Reading the interface of a minibinder against an ADP-ribosylation factor

How can a small protein grip a surface where oily side chains lie among polar and charged ones? Covering nonpolar groups is usually rewarded, but every polar group taken out of water needs a new partner. Our site, on ADP-ribosylation factor from Hexamita inflata, poses this problem across strands, helices and loops.

Target sequence: MGQSLQQYISYSDYKILMLGLDGVGKTQLLYRLKTKKQIAPNPTTGFNVEILQLKHKRPITIWDIGGQEQRRELWVHYLQNTQLVMYVIDSTDRDPDRIQQSKNELEKLLNYEQLANIPFVILFNKTDLPQAMNNKEIQDIFKISIDLKQIITSHKTLATKTTATSNKSVKQILKLLERVIIGNK

The starting binder has 69 residues and three helices: MKTIEERVREAVEIAEKLGDDEVEQYMMALAVLLVKIAAYPDGSNKKYKKKFDELEKEFYELVEKKLKQ

Co-folded model of the target and the binder:
């Protein structure tokens, strides 16, 4: 009992959680990070999981858990054995209630014991749009500096801007993931 | 006949309701196997389908044990 689980959970898989409120562009980003063969995704009604094969590296498993309000309480069920959290924020969403929700959920994640010492990558998405927050607005609102390593609630954290529809942004995220995987190995 | 996707969805619902760490590990492994099965639709996924069936049996045995506690 349980021996089959060890055979099928690859210790070589690097587990990433991709979390964030609904509407931030997580699903589009997930499928752009995938380099190959794609089944057209269902809308995120529960979760999506994808396997990325990086060059000469063990596979990465990315879990995109639904970000609708009633689904956020279920995030706790997916925390075990996480090695990196990617937290996605819609940089164009200036609704004060939505901003506060995003901040609250990030704070909860940073305080979960199951995620202790796990690095966070914070992605400010949709930066190609004119209403997107600039770096000063991000610093003022979230107290997060773009492209600088920082410690937030004891977690090594890096925040960067992304545009899920841009090949350049997707390539930059893939390079970041490779560095984190190599550095944490 | 339920599809593998429907079977994973059922396992997810059970695991989320139960909130047991070990059951959640099995659920996540089943979900990963579904992705591997979908990646090889031309029949080369026969070993992953067999692994899925075995792991699913262990999952339900574990759930039954946890419910008796």
């Amino acid at each position: 009992m349980g021996q089959s689980l060890q055979q099928y959970i690859s210790y070589s898989d690097y587990k990433i959680l991709m979390l964030g409120l609904d509407g931030v562009g997580k699903t589009q980003l997930l499928y752009r990070l995938k380099t190959k063969k794609q089944i057209a995704p269902n809308p995120t009604t529960g979760f999506n999981v994808e396997i990325l094969q990086l060059k000469h590296k063990r596979p990465i498993t990315i879990w995109d858990i639904g970000g609708q309000e009633q689904r956020r309480e279920l995030w706790v069920h997916y925390l075990q054995n996480t090695q990196l959290v990617m937290y996605v924020i819609d940089s164009t969403d200036r609704d004060p209630d939505r901003i506060q929700q995003s901040k609250n959920e990030l704070e909860k994640l940073l305080n979960y014991e199951q995620l202790a010492n796990i690095p966070f990558v914070i992605l400010f998405n949709k930066t190609d749009l004119p209403q997107a927050m600039n770096n000063k607005e991000i610093q003022d609102i979230f107290k997060i500096s773009i492209d600088l390593k920082q410690i937030i609630t004891s977690h090594k954290t890096l925040a960067t801007k992304t545009t899920a529809t841009s090949n350049k942004s997707v390539k930059q995220i893939l390079k970041l993931l490779e560095r984190v995987i190599i550095g944490n190995k | 006949m339920k599809t593998i996707e429907e079977r994973v969805r059922e396992a997810v619902e059970i695991a989320e309701k139960l909130g047991d760490d070990e059951v959640e590990q099995y659920m996540m492994a089943l979900a990963v196997l579904l992705v591997k099965i979908a990646a090889y639709p031309d029949g080369s996924n026969k070993k992953y389908k067999k692994k899925f069936d075995e792991l699913e049996k262990e999952f339900y045995e574990l759930v039954e044990k946890k419910l008796k506690q």

Each round makes one mutation in the working design, meaning the best design so far. All structures, and all verdicts on whether binding rises, falls or holds steady, are computed rather than measured.

Round 1. Binder L55, in helix 3, rests against target S4 and L5. What verdict would you give L55→E for binding the target?

Prediction: Unfavourable; computed binding drops sharply. The variant cannot be placed reliably on the target. A likely reason is that glutamate brings a charge where leucine offered a nonpolar surface.

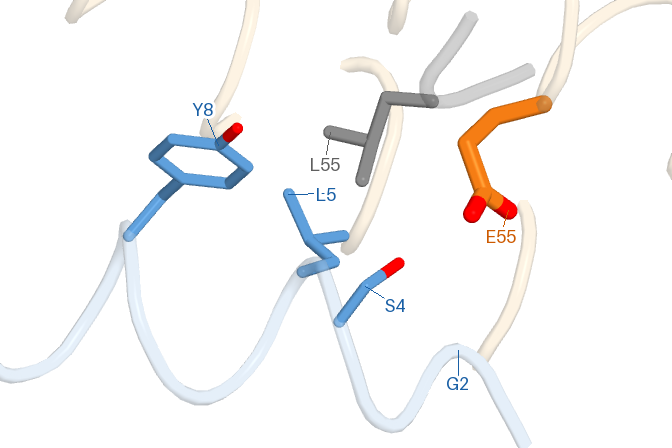
L55→E, with the old side chain in gray, the new one in orange, and target G2, S4, L5 and Y8 in blue. The close-ups each come from a single predicted structure, whose polar contacts are dashed; some don't hold up in repeat predictions, and the text doesn't count them.

Round 2. Binder Y26, in helix 2, hydrogen-bonds to the backbone of target G2 and leans on target L5. Does the Y26→F variant still hold onto the target as well as before?

Prediction: No, it is expected to hold on far less well, and no dependable arrangement emerges. Phenylalanine keeps the ring and lacks only the hydroxyl, suggesting that the hydrogen bond matters greatly.

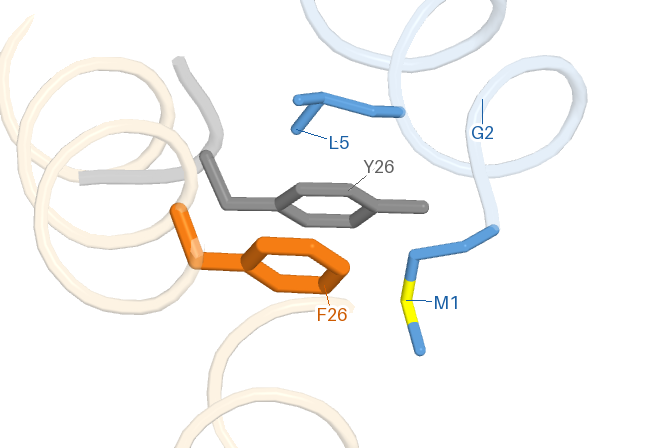
Y26→F beside target M1, G2 and L5.

Round 3. Binder K36, in helix 2, lies against target I51. Is the K36→A variant a poorer binder than the working design?

Prediction: Yes, it is modelled as far poorer, with its position on the target uncertain. Lysine's long hydrocarbon stem can cover an isoleucine, which alanine probably cannot reach; losing the charge may also count.

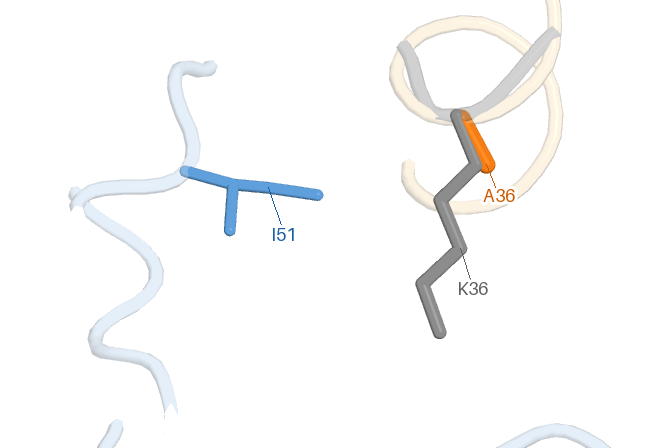
K36→A near target I51, with the variant superimposed on the earlier design's pose.

Round 4. Binder V8, in helix 1, has no persistent contact with the target. Does V8→L reduce the binder's affinity?

Prediction: No, it raises predicted affinity, and L8 enters the working design. Both L8 and binder V12 now meet target T45. The longer side chain plausibly helps helix 1 settle against this target loop.

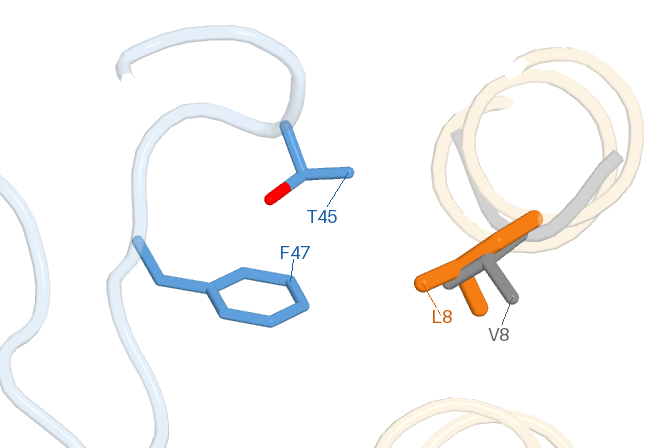
V8→L beside target T45 and F47.

Round 5. Binder G19, in the loop after helix 1, only grazes target H77. In deciding which design to keep, should we expect G19→N to bind worse than the working design?

Prediction: Yes, it is expected to bind worse, so glycine stays. N19 hydrogen-bonds to target H77, as do binder D21 and Q25, and binder M27 reaches target F47. However, binder E16 loses target H77, and binder L8 leaves target T45. The trade may be a poor one, or the loop may need glycine's flexibility.

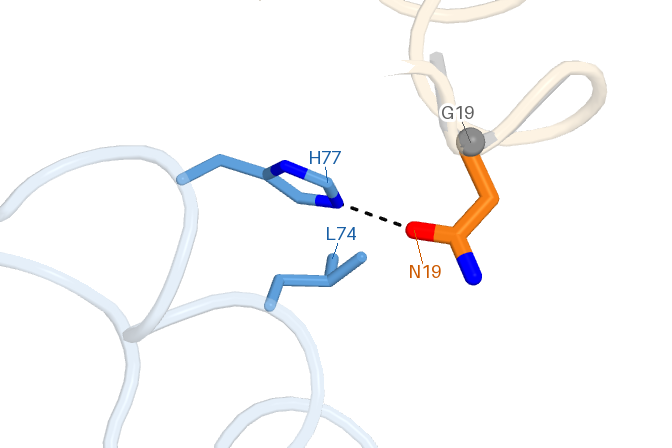
G19→N near target L74 and H77, with the old binder superimposed on the new pose.

Round 6. Binder M27, in helix 2, presses against target Y78. How would you judge M27→V for binding?

Prediction: Unfavourable; modelled binding falls steeply, and no convincing complex forms. Flexible methionine can mould itself to an aromatic ring, whereas valine is probably too short and is less comfortable in a helix.

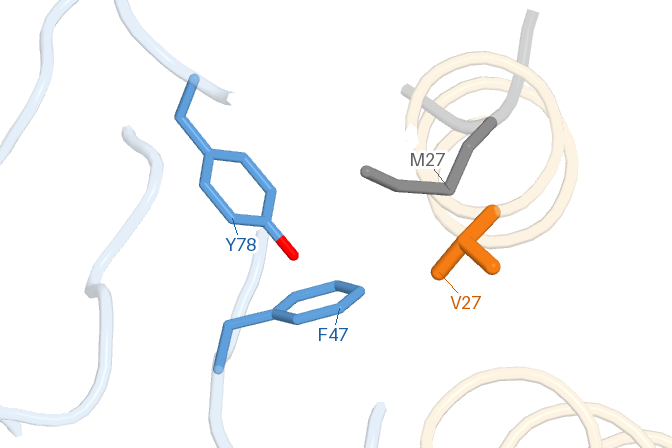
M27→V beside target F47 and Y78.

Round 7. Binder E16, in helix 1, touches target L74, H77 and Y78, hydrogen-bonding to Y78 and, through its own backbone, to H77. Does the E16→Q variant hold on as well as before?

Prediction: No, its computed hold is weaker. Q16 bonds instead to the backbone of target T45, while binder L8 loses T45 and binder M27 loses target Y78. Exchanging a carboxylate for an amide seems to redirect the side chain and disturb nearby packing.

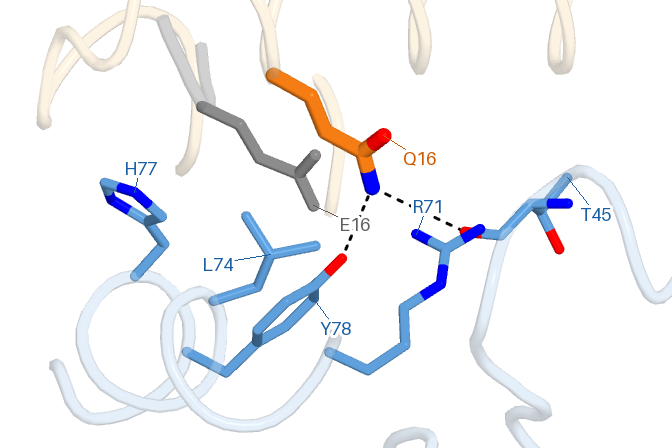
E16→Q among target T45, R71, L74, H77 and Y78.

Round 8. Binder A39, in helix 2, makes no lasting target contact. Is the A39→R variant a poorer binder than the working design?

Prediction: No, it is predicted to be better, and R39 is carried forward. It hydrogen-bonds to target Q38 and the backbone of target I51, and also lies along I51. Meanwhile, binder A29 replaces binder K51 against target Y8. Arginine's length apparently brings new polar partners within reach.

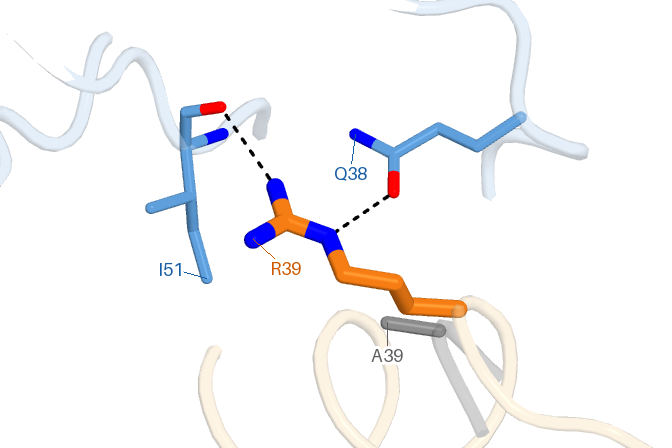
A39→R beside target Q38 and I51.

Round 9. Binder E58, in helix 3, touches target G2 and S4, hydrogen-bonding to the serine's side chain and backbone. Does E58→Q reduce affinity?

Prediction: No, computed affinity is about unchanged, and E58 stays. Q58 merely brushes target Q3 and Y8. Losses elsewhere include binder Y26's bond to target G2, but binder K51 and E54 engage target Y8, and binder A29 meets target I9. These gains may compensate, so even the Y26 bond is not needed in every setting.

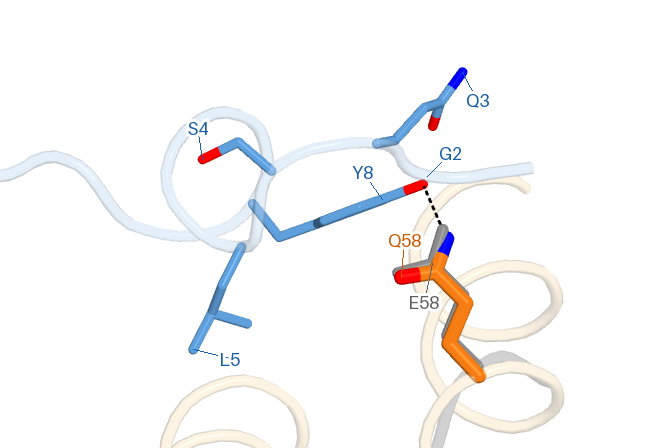
E58→Q near target G2, Q3, S4, L5 and Y8.

Round 10. Binder V35, in helix 2, sits against target strand residues V49 and I51. If we must choose, should the V35→I variant bind worse than the working design?

Prediction: Yes, modelled binding is worse, so we keep valine. Isoleucine touches the same residues, so the contacts do not explain the loss. Perhaps the extra carbon crowds a snug fit.

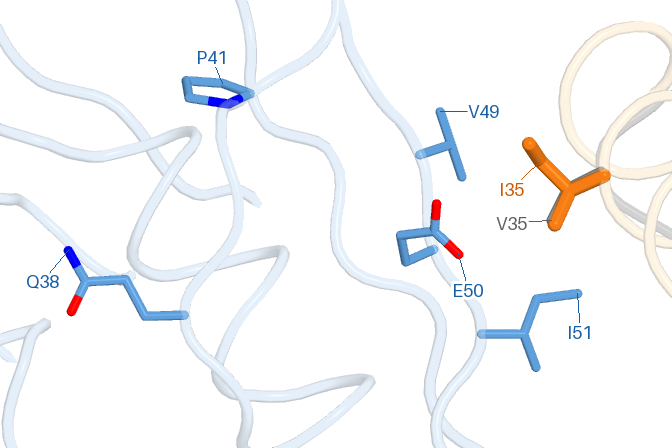
V35→I beside target V49, E50 and I51.

Round 11. Binder E24, in helix 2, touches and hydrogen-bonds to target H77. What is your verdict on E24→F?

Prediction: Favourable; predicted binding goes up, and F24 joins the working design. Its ring meets target H77 and Y78, binder D21 bonds to H77, and binder M27 reaches target F47. Binder E16 gives up its bonds to H77 and Y78, so aromatic packing seems to outweigh the polar contacts lost.

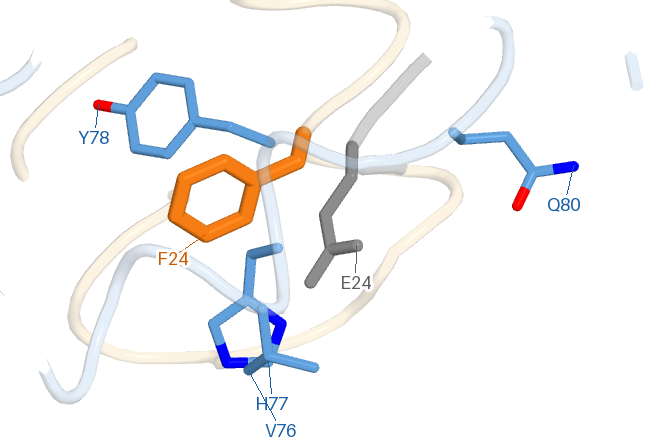
E24→F among target V76, H77, Y78 and Q80.

Round 12. Binder L34, in helix 2, has no regular partner on the target. Does the L34→D variant still hold on as well?

Prediction: Yes, it is expected to hold about as well, and L34 remains. Aspartate finds no partner either. The charge is presumably tolerated because this position lies outside the contact surface.

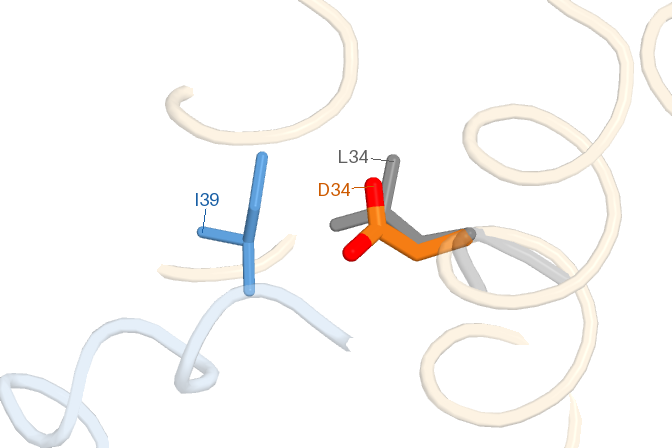
L34→D near target I39.

Round 13. Binder K65, in helix 3, does not consistently touch the target. Is the K65→S variant a poorer binder?

Prediction: No, it is modelled as roughly equivalent, and K65 is retained. Serine also stays clear of the target, which probably explains the indifference, although binder R39 regains its packing against target I51.

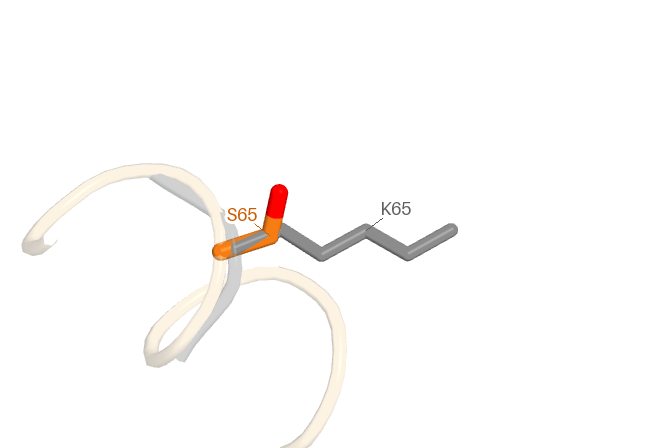
K65→S, with no target residue close enough to be drawn.

Round 14. Binder K51, in helix 3, has no stable target contact in the working design. Does K51→Q lower affinity?

Prediction: No, it leaves predicted affinity much as it is, and K51 stays. Glutamine only skims target Y8, probably too lightly to matter.

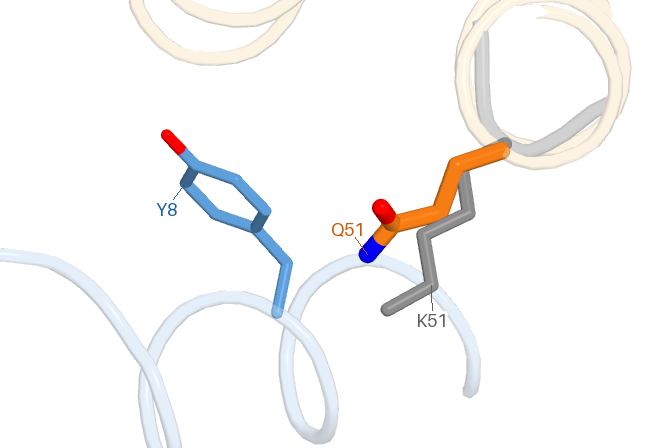
K51→Q near target Y8.

Round 15. Binder D21, in helix 2, hydrogen-bonds to target H77. As we weigh what to keep, should D21→N bind worse than the working design?

Prediction: No, expected binding is about the same, and D21 remains. Asparagine preserves the bond, suggesting that this contact needs a polar group more than a charge.

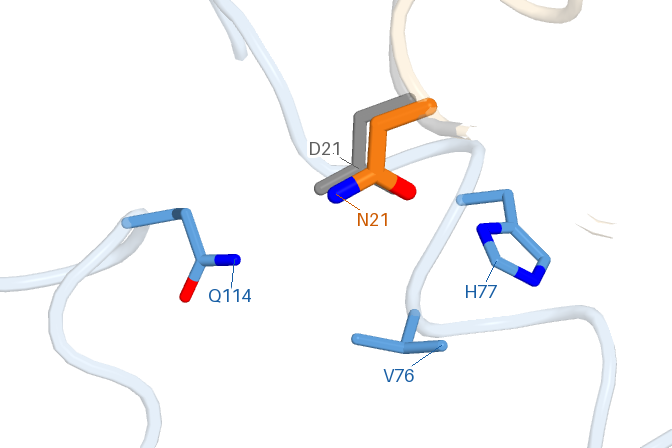
D21→N near target V76, H77 and Q114.

Round 16. Binder E58 still touches target G2 and hydrogen-bonds to target S4. What verdict would you give the charge reversal E58→K?

Prediction: Neutral; computed binding is essentially flat, and E58 stays. Lysine lies against target Y8 instead. Binder A29 shifts from Y8 to target I9, binder R39 packs against target I51, and binder L55 leaves target S4. As with glutamine, new contacts seem to offset the old.

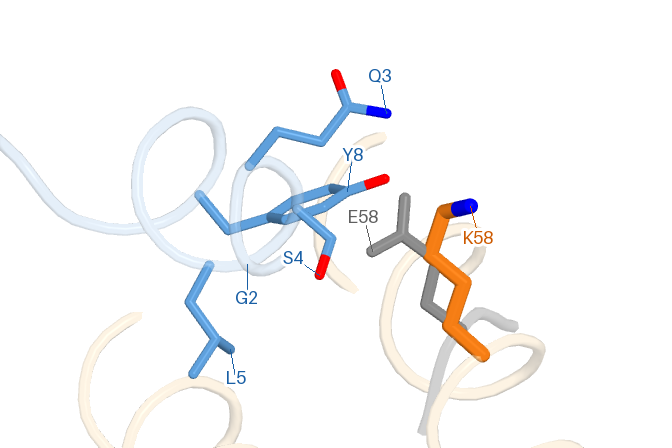
E58→K near target G2, Q3, S4, L5 and Y8.

The best design overall carries V8→L + A39→R + E24→F. It is predicted to bind far better than the start, with a confidently modelled interface.

Final sequence: MKTIEERLREAVEIAEKLGDDEVFQYMMALAVLLVKIARYPDGSNKKYKKKFDELEKEFYELVEKKLKQ

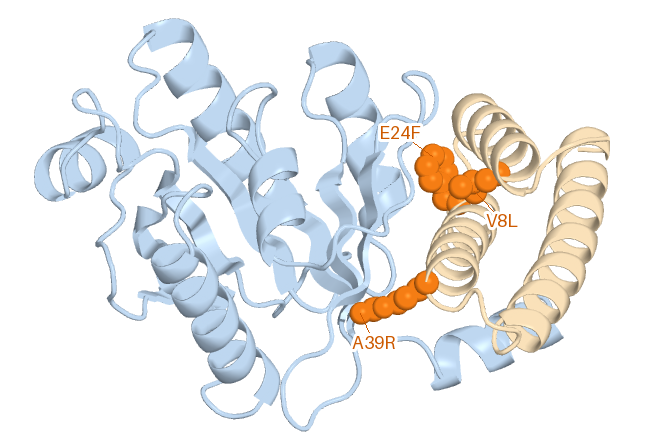
The final complex, with the target in pale blue, the binder in pale orange and the mutated side chains as orange spheres.

What, then, does this target want? The predictions favour a largely nonpolar face on binder helix 2. Binder F24, M27, M28, A31 and V32 cover the target's aromatic F47, W63, H77 and Y78, with a ring preferred at 24 and a long, flexible chain at 27. Along the target's strands, they favour valine at binder position 35 and long basic residues at 36 and 39. In the final model, binder K36 also forms a salt bridge with target D13, and binder R39 keeps its bond to the backbone of target I51.

Against the target's amino terminus, the predictions favour binder Y26 with its hydroxyl and nonpolar L55. In helix 1 they prefer E16, which finishes paired with target R71, and L8, although binder R9 and V12 are what finally touch target T45. Binder positions 21, 34, 51, 58 and 65 tolerate the replacements tried.

The changes to avoid, on these predictions, are shortening binder 27 or 36, placing an acid at 55, removing the hydroxyl at 26, enlarging 35, neutralising 16, and trading the loop glycine at 19 for asparagine.